Substitutions in a minibinder against an AraC family regulator

The target was an AraC family transcriptional regulator from Cyanophyceae.

Target sequence: MCKIIELIDRHAISEGATETPIEGLQLFRTNHLVERLPGVYDPSICVIVQGQKRAYLDGTTHIYDRDQYLCSTLPIPAEAEVVEASPEKPLLGLLLRLETRTMFETVLEMTALDRGSASRAEVVPGLTVAKWDEDFATGLQRLLELLDDPVALNILGSGRLKELMFAVLRGEAGGAFVHAFGGGMQQISRALTFLNANLHEAISIDELAKEAGMSRAVFHRKFKEVTTYSPIQFIKLHRLNEASRLIVSGSTAGDAANRVGYSSQSQFSRDFRRYFGKSPYQWGLEQRSEQ

Starting binder: MKRMLLENEALVIEIIQEGNEINIKVEKTPKATDFGIYLSLEIAADVFGFSEEDVFAIYLAIREGKPKKLDLNGRTVNIEVIEKD

This is the structural model for those sequences.
């Protein structure tokens, strides 16, 4: 614990988030209390080594500090606050984004080797607080030590990251991750992340399904279960939202329709009017004049 | 006037802004997920200039299921929710 705190304190010099060379790992320092603020928790673990945070979801309060960490398995809207921090004793911690591929592969390997793990799992709403165990503490320290050794990081980094993920999956939160990743919800989140990162491109259902690692039929079903929308409906909303942006920026309706993947300009105009209440031309005129 | 309609078989969200007044009408069934509702509001955020805090406040109001009036950055946001079978 003292070594872990020292490593984080030394590398997280500035208030706020500090990116690290370890993929997916961000350190943070907060010198003051933070009032309850909303956020979306991407699949990750949030480790507090000094200070205290609270997370709020569905009337449940999750308090975590130096002997605990918060696990998020889905993009979940929740609120958080910092309830113990000062300039003399700041909140220190880290956020580790869970690479969908690495976590998925680790879950598959564990499930294949330990058929009994599923019986330990209870369905949770996507946020779980877990206590540190010896394997977690050791894995975390070994990973953080790489911050001081770039050669070792390049050679050992992926292995130590997988070791820490294994400790998480074997710990108190493991059931939540196994359930979420085995149920396909993480793969849908990955497809949504891919869509958001490529907002300006015409993305097909096949591309989203491939990003999710699913057949088109499985993807359609799981996507609707998670998001409420069929993939076709959601892609249309994405295309129309991007087209509206292009039109405000000066594109013609025809150019915008083509760039977002509409083959019929009459269908584009009908869909646009249904969604925005105005023709693409009227939308452009009114939004630009309001700038 | 700005207007946006986000709809499917389980969820209909219509957002209309006239000046500093925003009216949000929501029809939802039990098949509409909380994540789907939040995602719908994130899609709308760029069009209506909602911050992450605004989106979360609107999401909470929709989840509660009661008519609600919010003041978000000097704009009046009126939220109506109709829950269907």
């Amino acid at each position: 614990m003292c070594k872990i705190i020292e490593l984080i304190d030394r590398h997280a010099i500035s208030e706020g988030a500090t990116e690290t060379p370890i993929e997916g790992l961000q350190l943070f320092r907060t010198n003051h209390l933070v009032e309850r603020l909303p956020g979306v928790y991407d699949p990750s673990i949030c480790v507090i080594v000094q200070g205290q945070k609270r997370a709020y979801l569905d009337g449940t309060t999750h308090i975590y500090d130096r002997d605990q960490y918060l696990c998020s398995t889905l993009p979940i809207p929740a609120e958080a606050e910092v309830v113990e921090a000062s300039p003399e004793k700041p909140l220190l911690g880290l956020l580790l984004r869970l690479e969908t591929r690495t976590m998925f592969e680790t879950v598959l390997e564990m499930t294949a080797l330990d058929r009994g793990s599923a019986s330990r799992a209870e369905v949770v709403p996507g946020l779980t607080v877990a206590k540190w165990d010896e394997d977690f503490a050791t894995g975390l320290q070994r990973l953080l030590e790489l911050l001081d050794d770039p050669v070792a990081l390049n050679i050992l980094g992926s292995g130590r990251l997988k070791e820490l993920m294994f400790a998480v999956l074997r710990g108190e939160a493991g059931g939540a991750f196994v359930h979420a990743f085995g149920g396909g919800m993480q793969q849908i989140s990955r497809a949504l992340t891919f869509l958001n990162a490529n907002l300006h491109e015409a993305i097909s259902i096949d591309e989203l399904a491939k990003e999710a690692g699913m057949s088109r039929a499985v993807f359609h079903r799981k996507f609707k279960e998670v998001t409420t929308y069929s993939p076709i409906q959601f892609i249309k909303l994405h295309r129309l939202n991007e087209a509206s942006r292009l039109i405000v920026s000066g594109s013609t309706a025809g150019d915008a329709a083509n760039r977002v993947g509409y083959s019929s300009q009459s269908q584009f105009s009908r869909d646009f009017r249904r969604y925005f209440g105005k023709s693409p031309y009227q939308w452009g005129l009114e939004q630009r004049s309001e700038q | 006037m700005k207007r946006m309609l986000l709809e499917n078989e389980a969820l209909v969200i219509e957002i209309i802004q006239e000046g500093n007044e925003i009216n949000i009408k929501v029809e939802k069934t039990p098949k509409a997920t909380d994540f789907g509702i939040y995602l719908s509001l994130e899609i709308a955020a760029d069009v209506f200039g909602f911050s992450e805090e605004d989106v979360f406040a609107i999401y909470l109001a929709i989840r509660e299921g009661k008519p609600k009036k919010l003041d978000l950055n000097g704009r009046t946001v009126n939220i109506e929710v109709i829950e269907k079978d």

All structures and binding effects here were computed, not measured, and may be mistaken.

The first mutant was E53R/F56M, in the binder's second helix. Glu53 had no steady contact, while Phe56 lay against target Pro38, Pro77, Ala78 and Glu79. The pair was predicted to be affinity-neutral, so the starting design remained the incumbent. Arg53 grazed target Val40, and Met56 settled on target Val40 and Pro75, perhaps trading one nonpolar contact for a comparable one.

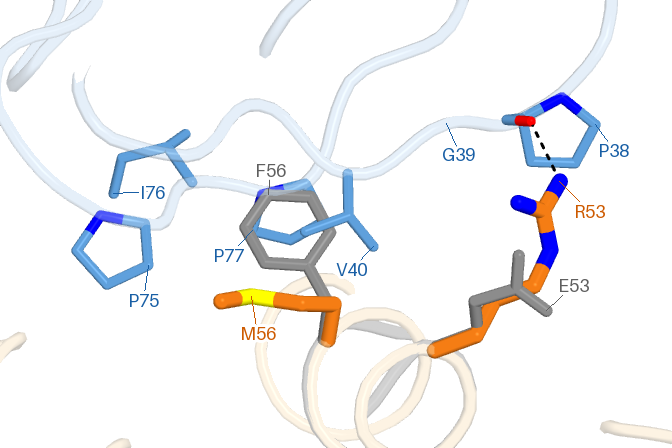
F56M and E53R near target Pro38, Val40, Pro75 and Pro77, with old side chains gray, new ones orange and target residues blue. In every panel, a dashed line is a polar contact in that particular model; the text counts only contacts that most of the models share.

L5I altered the first strand, where Leu5 shared a backbone hydrogen bond with target Tyr275. Relative to the incumbent, it weakened the predicted association and was dropped. No reliable pose emerged, leaving the cause uncertain, though isoleucine's branch near the backbone may have fitted poorly.

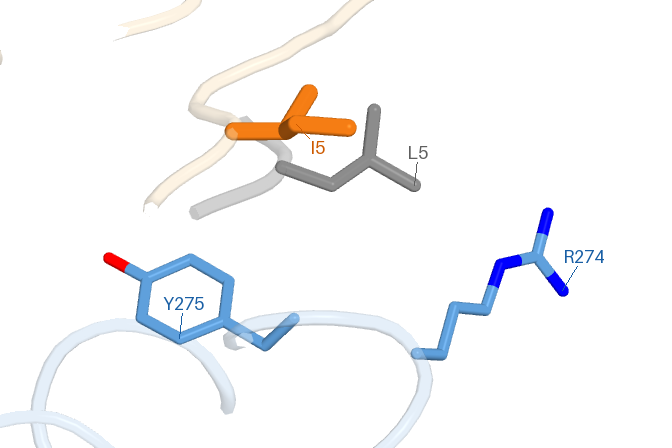
L5I beside target Arg274 and Tyr275.

M4E/E42M/D46N spanned the first strand and first helix. Met4 rested on target Phe276, Glu42 had no regular partner, and Asp46 formed a salt bridge with target Arg245. In predicted binding, this was a step backward, and it was discarded. The mutant could not be placed confidently. A charge beside an aromatic ring and the loss of the salt bridge were both plausible costs.

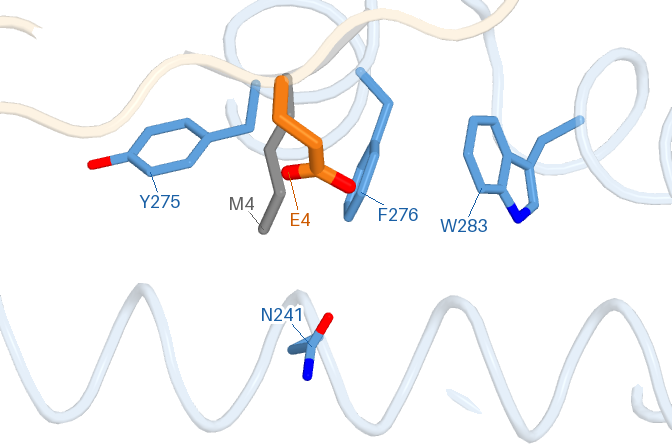
M4E overlaid on the earlier pose, near target Tyr275, Phe276 and Trp283.

L6F/Y38F/I43L involved the same strand and helix. Leu6 touched target Leu237, Tyr38 met target Val40 and Pro77, and Ile43 lay on target Phe234. Binding was expected to be far stronger, and this mutant became the incumbent. Phe6 reached target Tyr275 as well as Leu237. Leu43 fitted against target Phe234, Leu237, His238 and Asn241, its backbone hydrogen-bonding to the last, while Phe38 only brushed target Arg101. Binder Asn8 exchanged packing on target Thr228 and Tyr229 for packing and a hydrogen bond with Gln233, and binder Leu11 met target Thr228. Fuller coverage of a largely nonpolar surface probably helped, but no substitution could be credited alone.

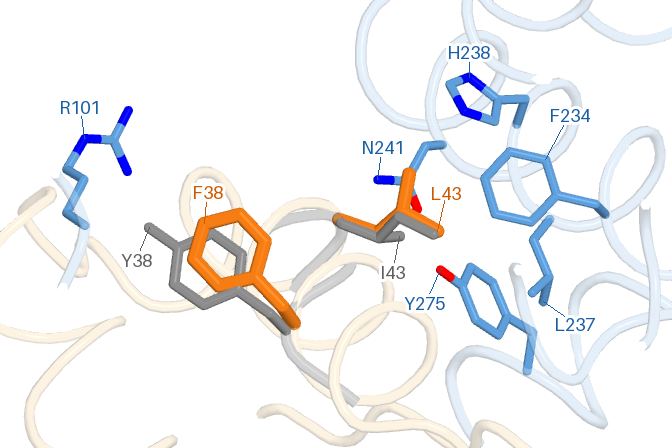
I43L and Y38F with target Arg101, Phe234, Leu237, His238 and Asn241.

Next came R3Q/N8G/F56H. In the first strand, Arg3 hydrogen-bonded to the backbone of target Arg274, and Asn8 to target Gln233 and the Thr228 backbone. Phe56 now only skimmed target Glu99 and Thr100. These substitutions greatly weakened modelled binding and were rejected. There was no trustworthy pose, but glycine would have removed Asn8's side-chain hydrogen bonds and might have loosened the strand.

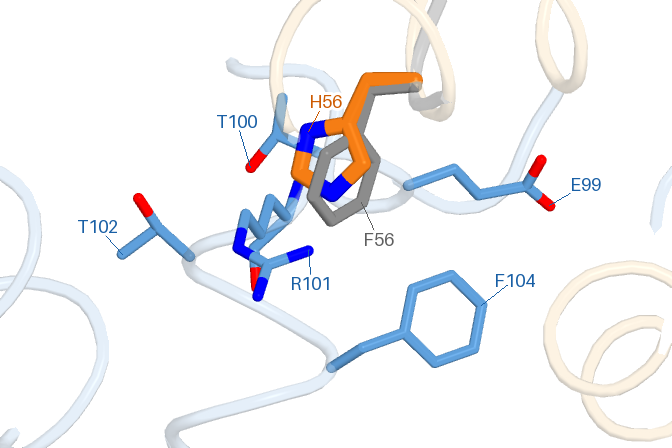
F56H overlaid on the earlier pose, near target Glu99, Thr100 and Arg101.

F56Y/Y59E changed the second helix, where Phe56 lightly touched target Glu99 and Thr100 and Tyr59 had no lasting contact. The prediction marked it as strongly affinity-reducing, and the incumbent stayed. The pose was uncertain, and the sparse earlier contacts did not explain the loss. Tyr59 may have supported the binder's own fold.

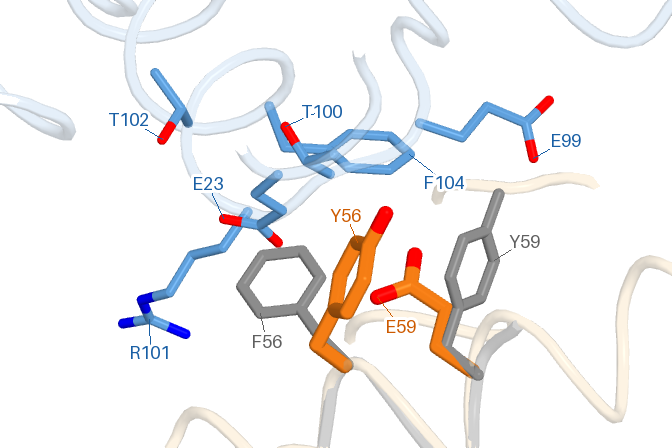
F56Y and Y59E overlaid on the earlier pose, near target Glu23, Glu99 and Thr100.

N8K/F56I/L60S replaced Asn8, bonded to target Thr228 and Gln233, along with Phe56, at the edge of target Glu99 and Thr100, and Leu60, which lacked a steady partner. Relative to the incumbent, the computed association was much weaker, and the mutant was set aside. No dependable pose was found. Both mutants lacking Asn8 had fared badly, suggesting that its short amide mattered, although each carried other substitutions.

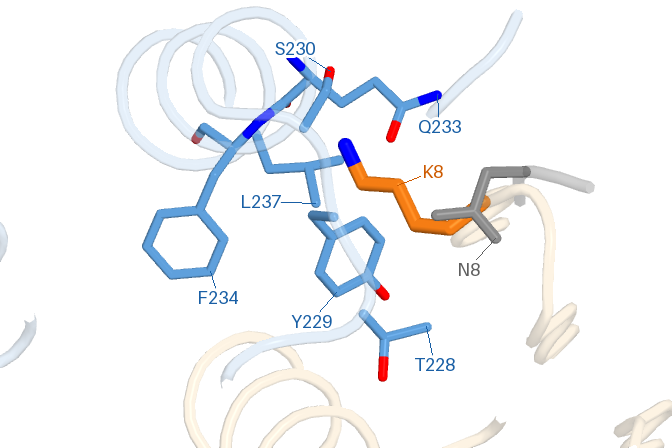
N8K overlaid on the earlier pose, among target Thr228, Tyr229 and Gln233.

F56Q alone replaced the ring that grazed target Glu99 and Thr100. For predicted binding it was neither a gain nor a loss, and it was not kept. Gln56 hydrogen-bonded to the backbone of target Leu98 and to Thr100, against which it also rested. These bonds may only have repaid the cost of stripping water from the amide.

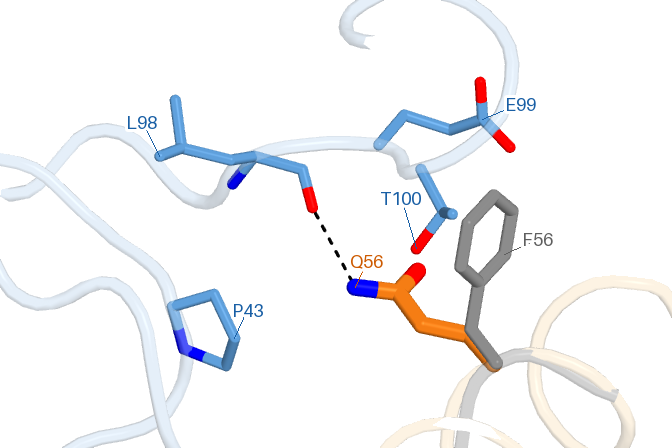
F56Q with target Leu98, Glu99 and Thr100.

In K2M/G36E/E52K, the original Lys2 lay against target Gln287, Gly36 in the first helix lightly touched target Val226 through Tyr229, and Glu52 in the second helix had no stable contact. Expected binding was far weaker than the incumbent's, so the mutant was dropped. Its placement was unresolved. Glutamate may have been too bulky for the space beside Gly36, though that substitution was not tested alone.

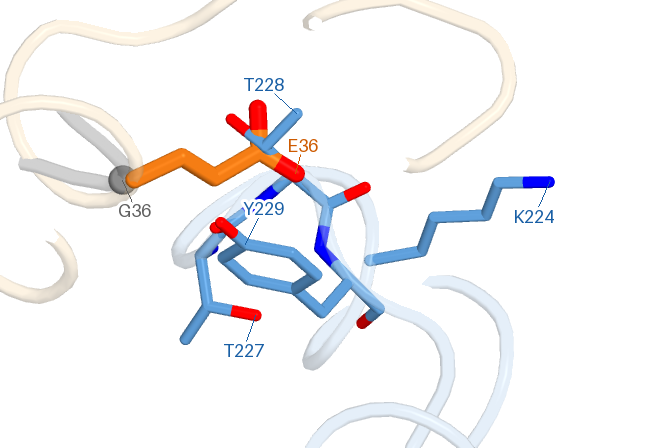
G36E overlaid on the earlier pose, near target Lys224, Thr227, Thr228 and Tyr229.

E52D shortened Glu52, which had no consistent target partner. The substitution left predicted binding about as it was and was not retained. Asp52 found no partner either, consistent with a position outside the interface.

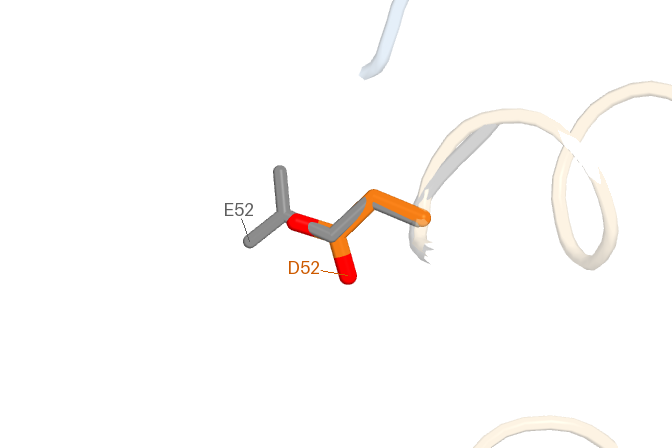
E52D, with no target residue close enough to be drawn.

L60K put a positive charge in the second helix, where Leu60 had made no steady contact. It was predicted to be affinity-enhancing and became the incumbent. Lys60 lay against target Glu79 and formed a salt bridge with it. That attraction probably outweighed the like charges near each other, Lys60 by target Arg36 and binder Asp34 by target Asp58, as well as binder Asn8's lost packing on target Gln233.

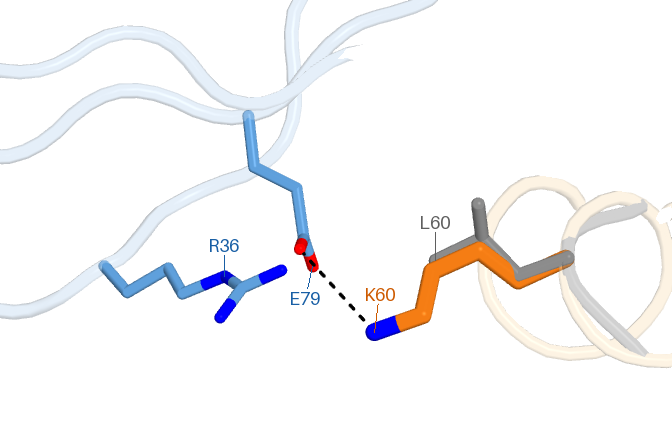
L60K with target Arg36 and Glu79.

E52K/Y59S followed in the same helix. Glu52 still lacked a partner, while Tyr59 now rested on target Pro77. In modelled binding, the pair was an improvement, and both were carried forward. Lys52 made no steady contact and Ser59 scarcely reached target Pro77, so the contacts did not explain the gain. The result did suggest that E52K had not driven the earlier loss with K2M and G36E.

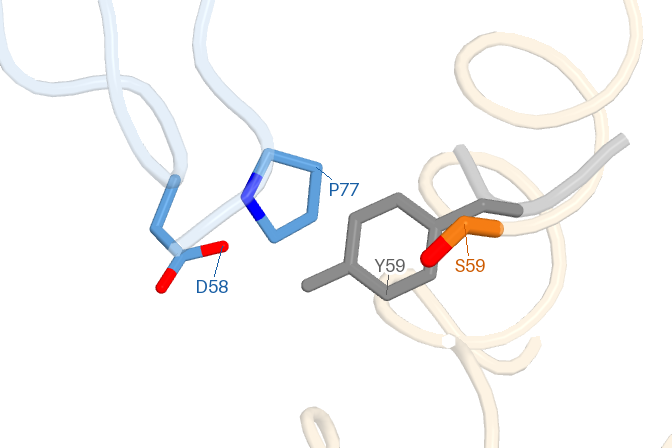
Y59S near target Asp58 and Pro77.

R3K/F35W/E53R affected the first strand and both helices. Arg3 bonded to the backbone of target Arg274, Phe35 sat among target Pro75, Met185, Leu192 and Val226, and Glu53 touched target Pro38. Binding was expected to be on par with the incumbent's, and the mutant was not adopted. Trp35 exchanged target Pro75 for Ile188 and Ser189, and binder Thr33 gained packing on target Val226. Lys3 lost the hydrogen bond and, like Arg53, made only glancing contacts. The nonpolar pocket seemed to accept a larger ring, though opposing effects may have cancelled.

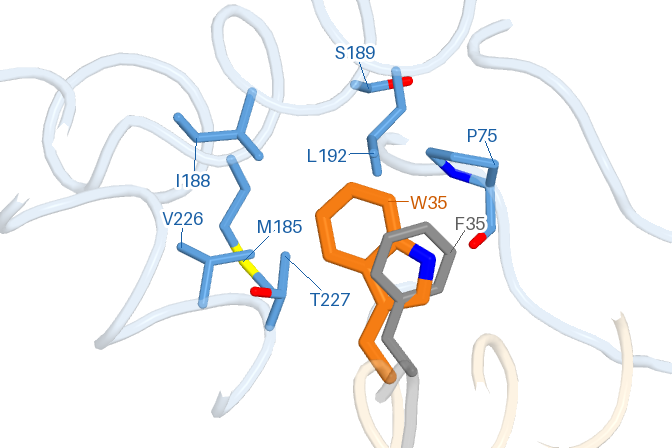
F35W among target Pro75, Met185, Ile188, Ser189, Leu192 and Val226.

S40T/L43I/K60L changed both helices. Ser40 hydrogen-bonded to target Tyr229, Leu43 contacted target Phe234, Leu237, His238 and Asn241, and Lys60 paired with target Glu79. Relative to the incumbent, the predicted association weakened sharply, and the mutant was rejected. Thr40 kept its hydrogen bond, but Ile43 missed target Leu237, and Leu60 touched target Glu79 without a salt bridge. Binder Phe38 left target Pro77, whose backbone gained a hydrogen bond from binder Arg63. Undoing L60K probably contributed, given its earlier benefit alone, and poorer packing by Ile43 may have added to the loss.

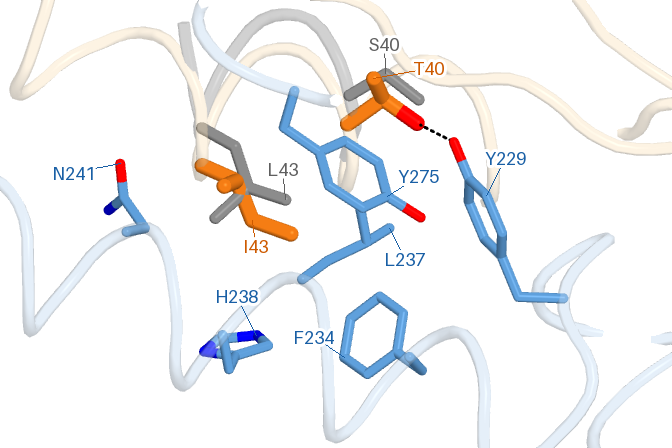
L43I and S40T with target Tyr229, Phe234, Leu237, His238 and Asn241.

The best design overall carried L6F/Y38F/I43L/E52K/Y59S/L60K and was predicted to bind far better than the starting binder, with a confidently modelled interface.

Final binder: MKRMLFENEALVIEIIQEGNEINIKVEKTPKATDFGIFLSLELAADVFGFSKEDVFAISKAIREGKPKKLDLNGRTVNIEVIEKD

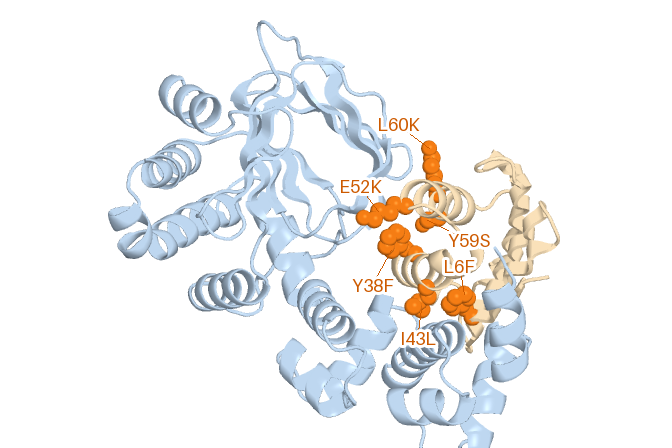
The final complex, with the target pale blue, the binder pale orange and side chains that differ from the start as orange spheres.

The predictions favored a binder whose first strand lay along target Arg274 to Phe276, with Leu5 pairing through its backbone, Met4 supplying nonpolar packing and Glu7 forming a salt bridge. They favored an aromatic ring at binder position 6 and leucine at 43 around target Leu237, introduced together with Phe38. The modelled interface also held a large aromatic at binder position 35 against target Met185, Leu192 and Val226, and small hydrogen-bonding side chains at 8, 33 and 40 around target Thr228 and Tyr229. On the second helix, positive Lys60 and Arg63 matched target Glu79 and Asp58, while binder positions 52, 53 and 56 tolerated some variety.

The clearest single substitution to avoid was L5I. On evidence from combined substitutions only, the predictions also disfavored replacing Asn8, placing glutamate at binder positions 4, 36 or 59, and giving up Leu43 together with Lys60.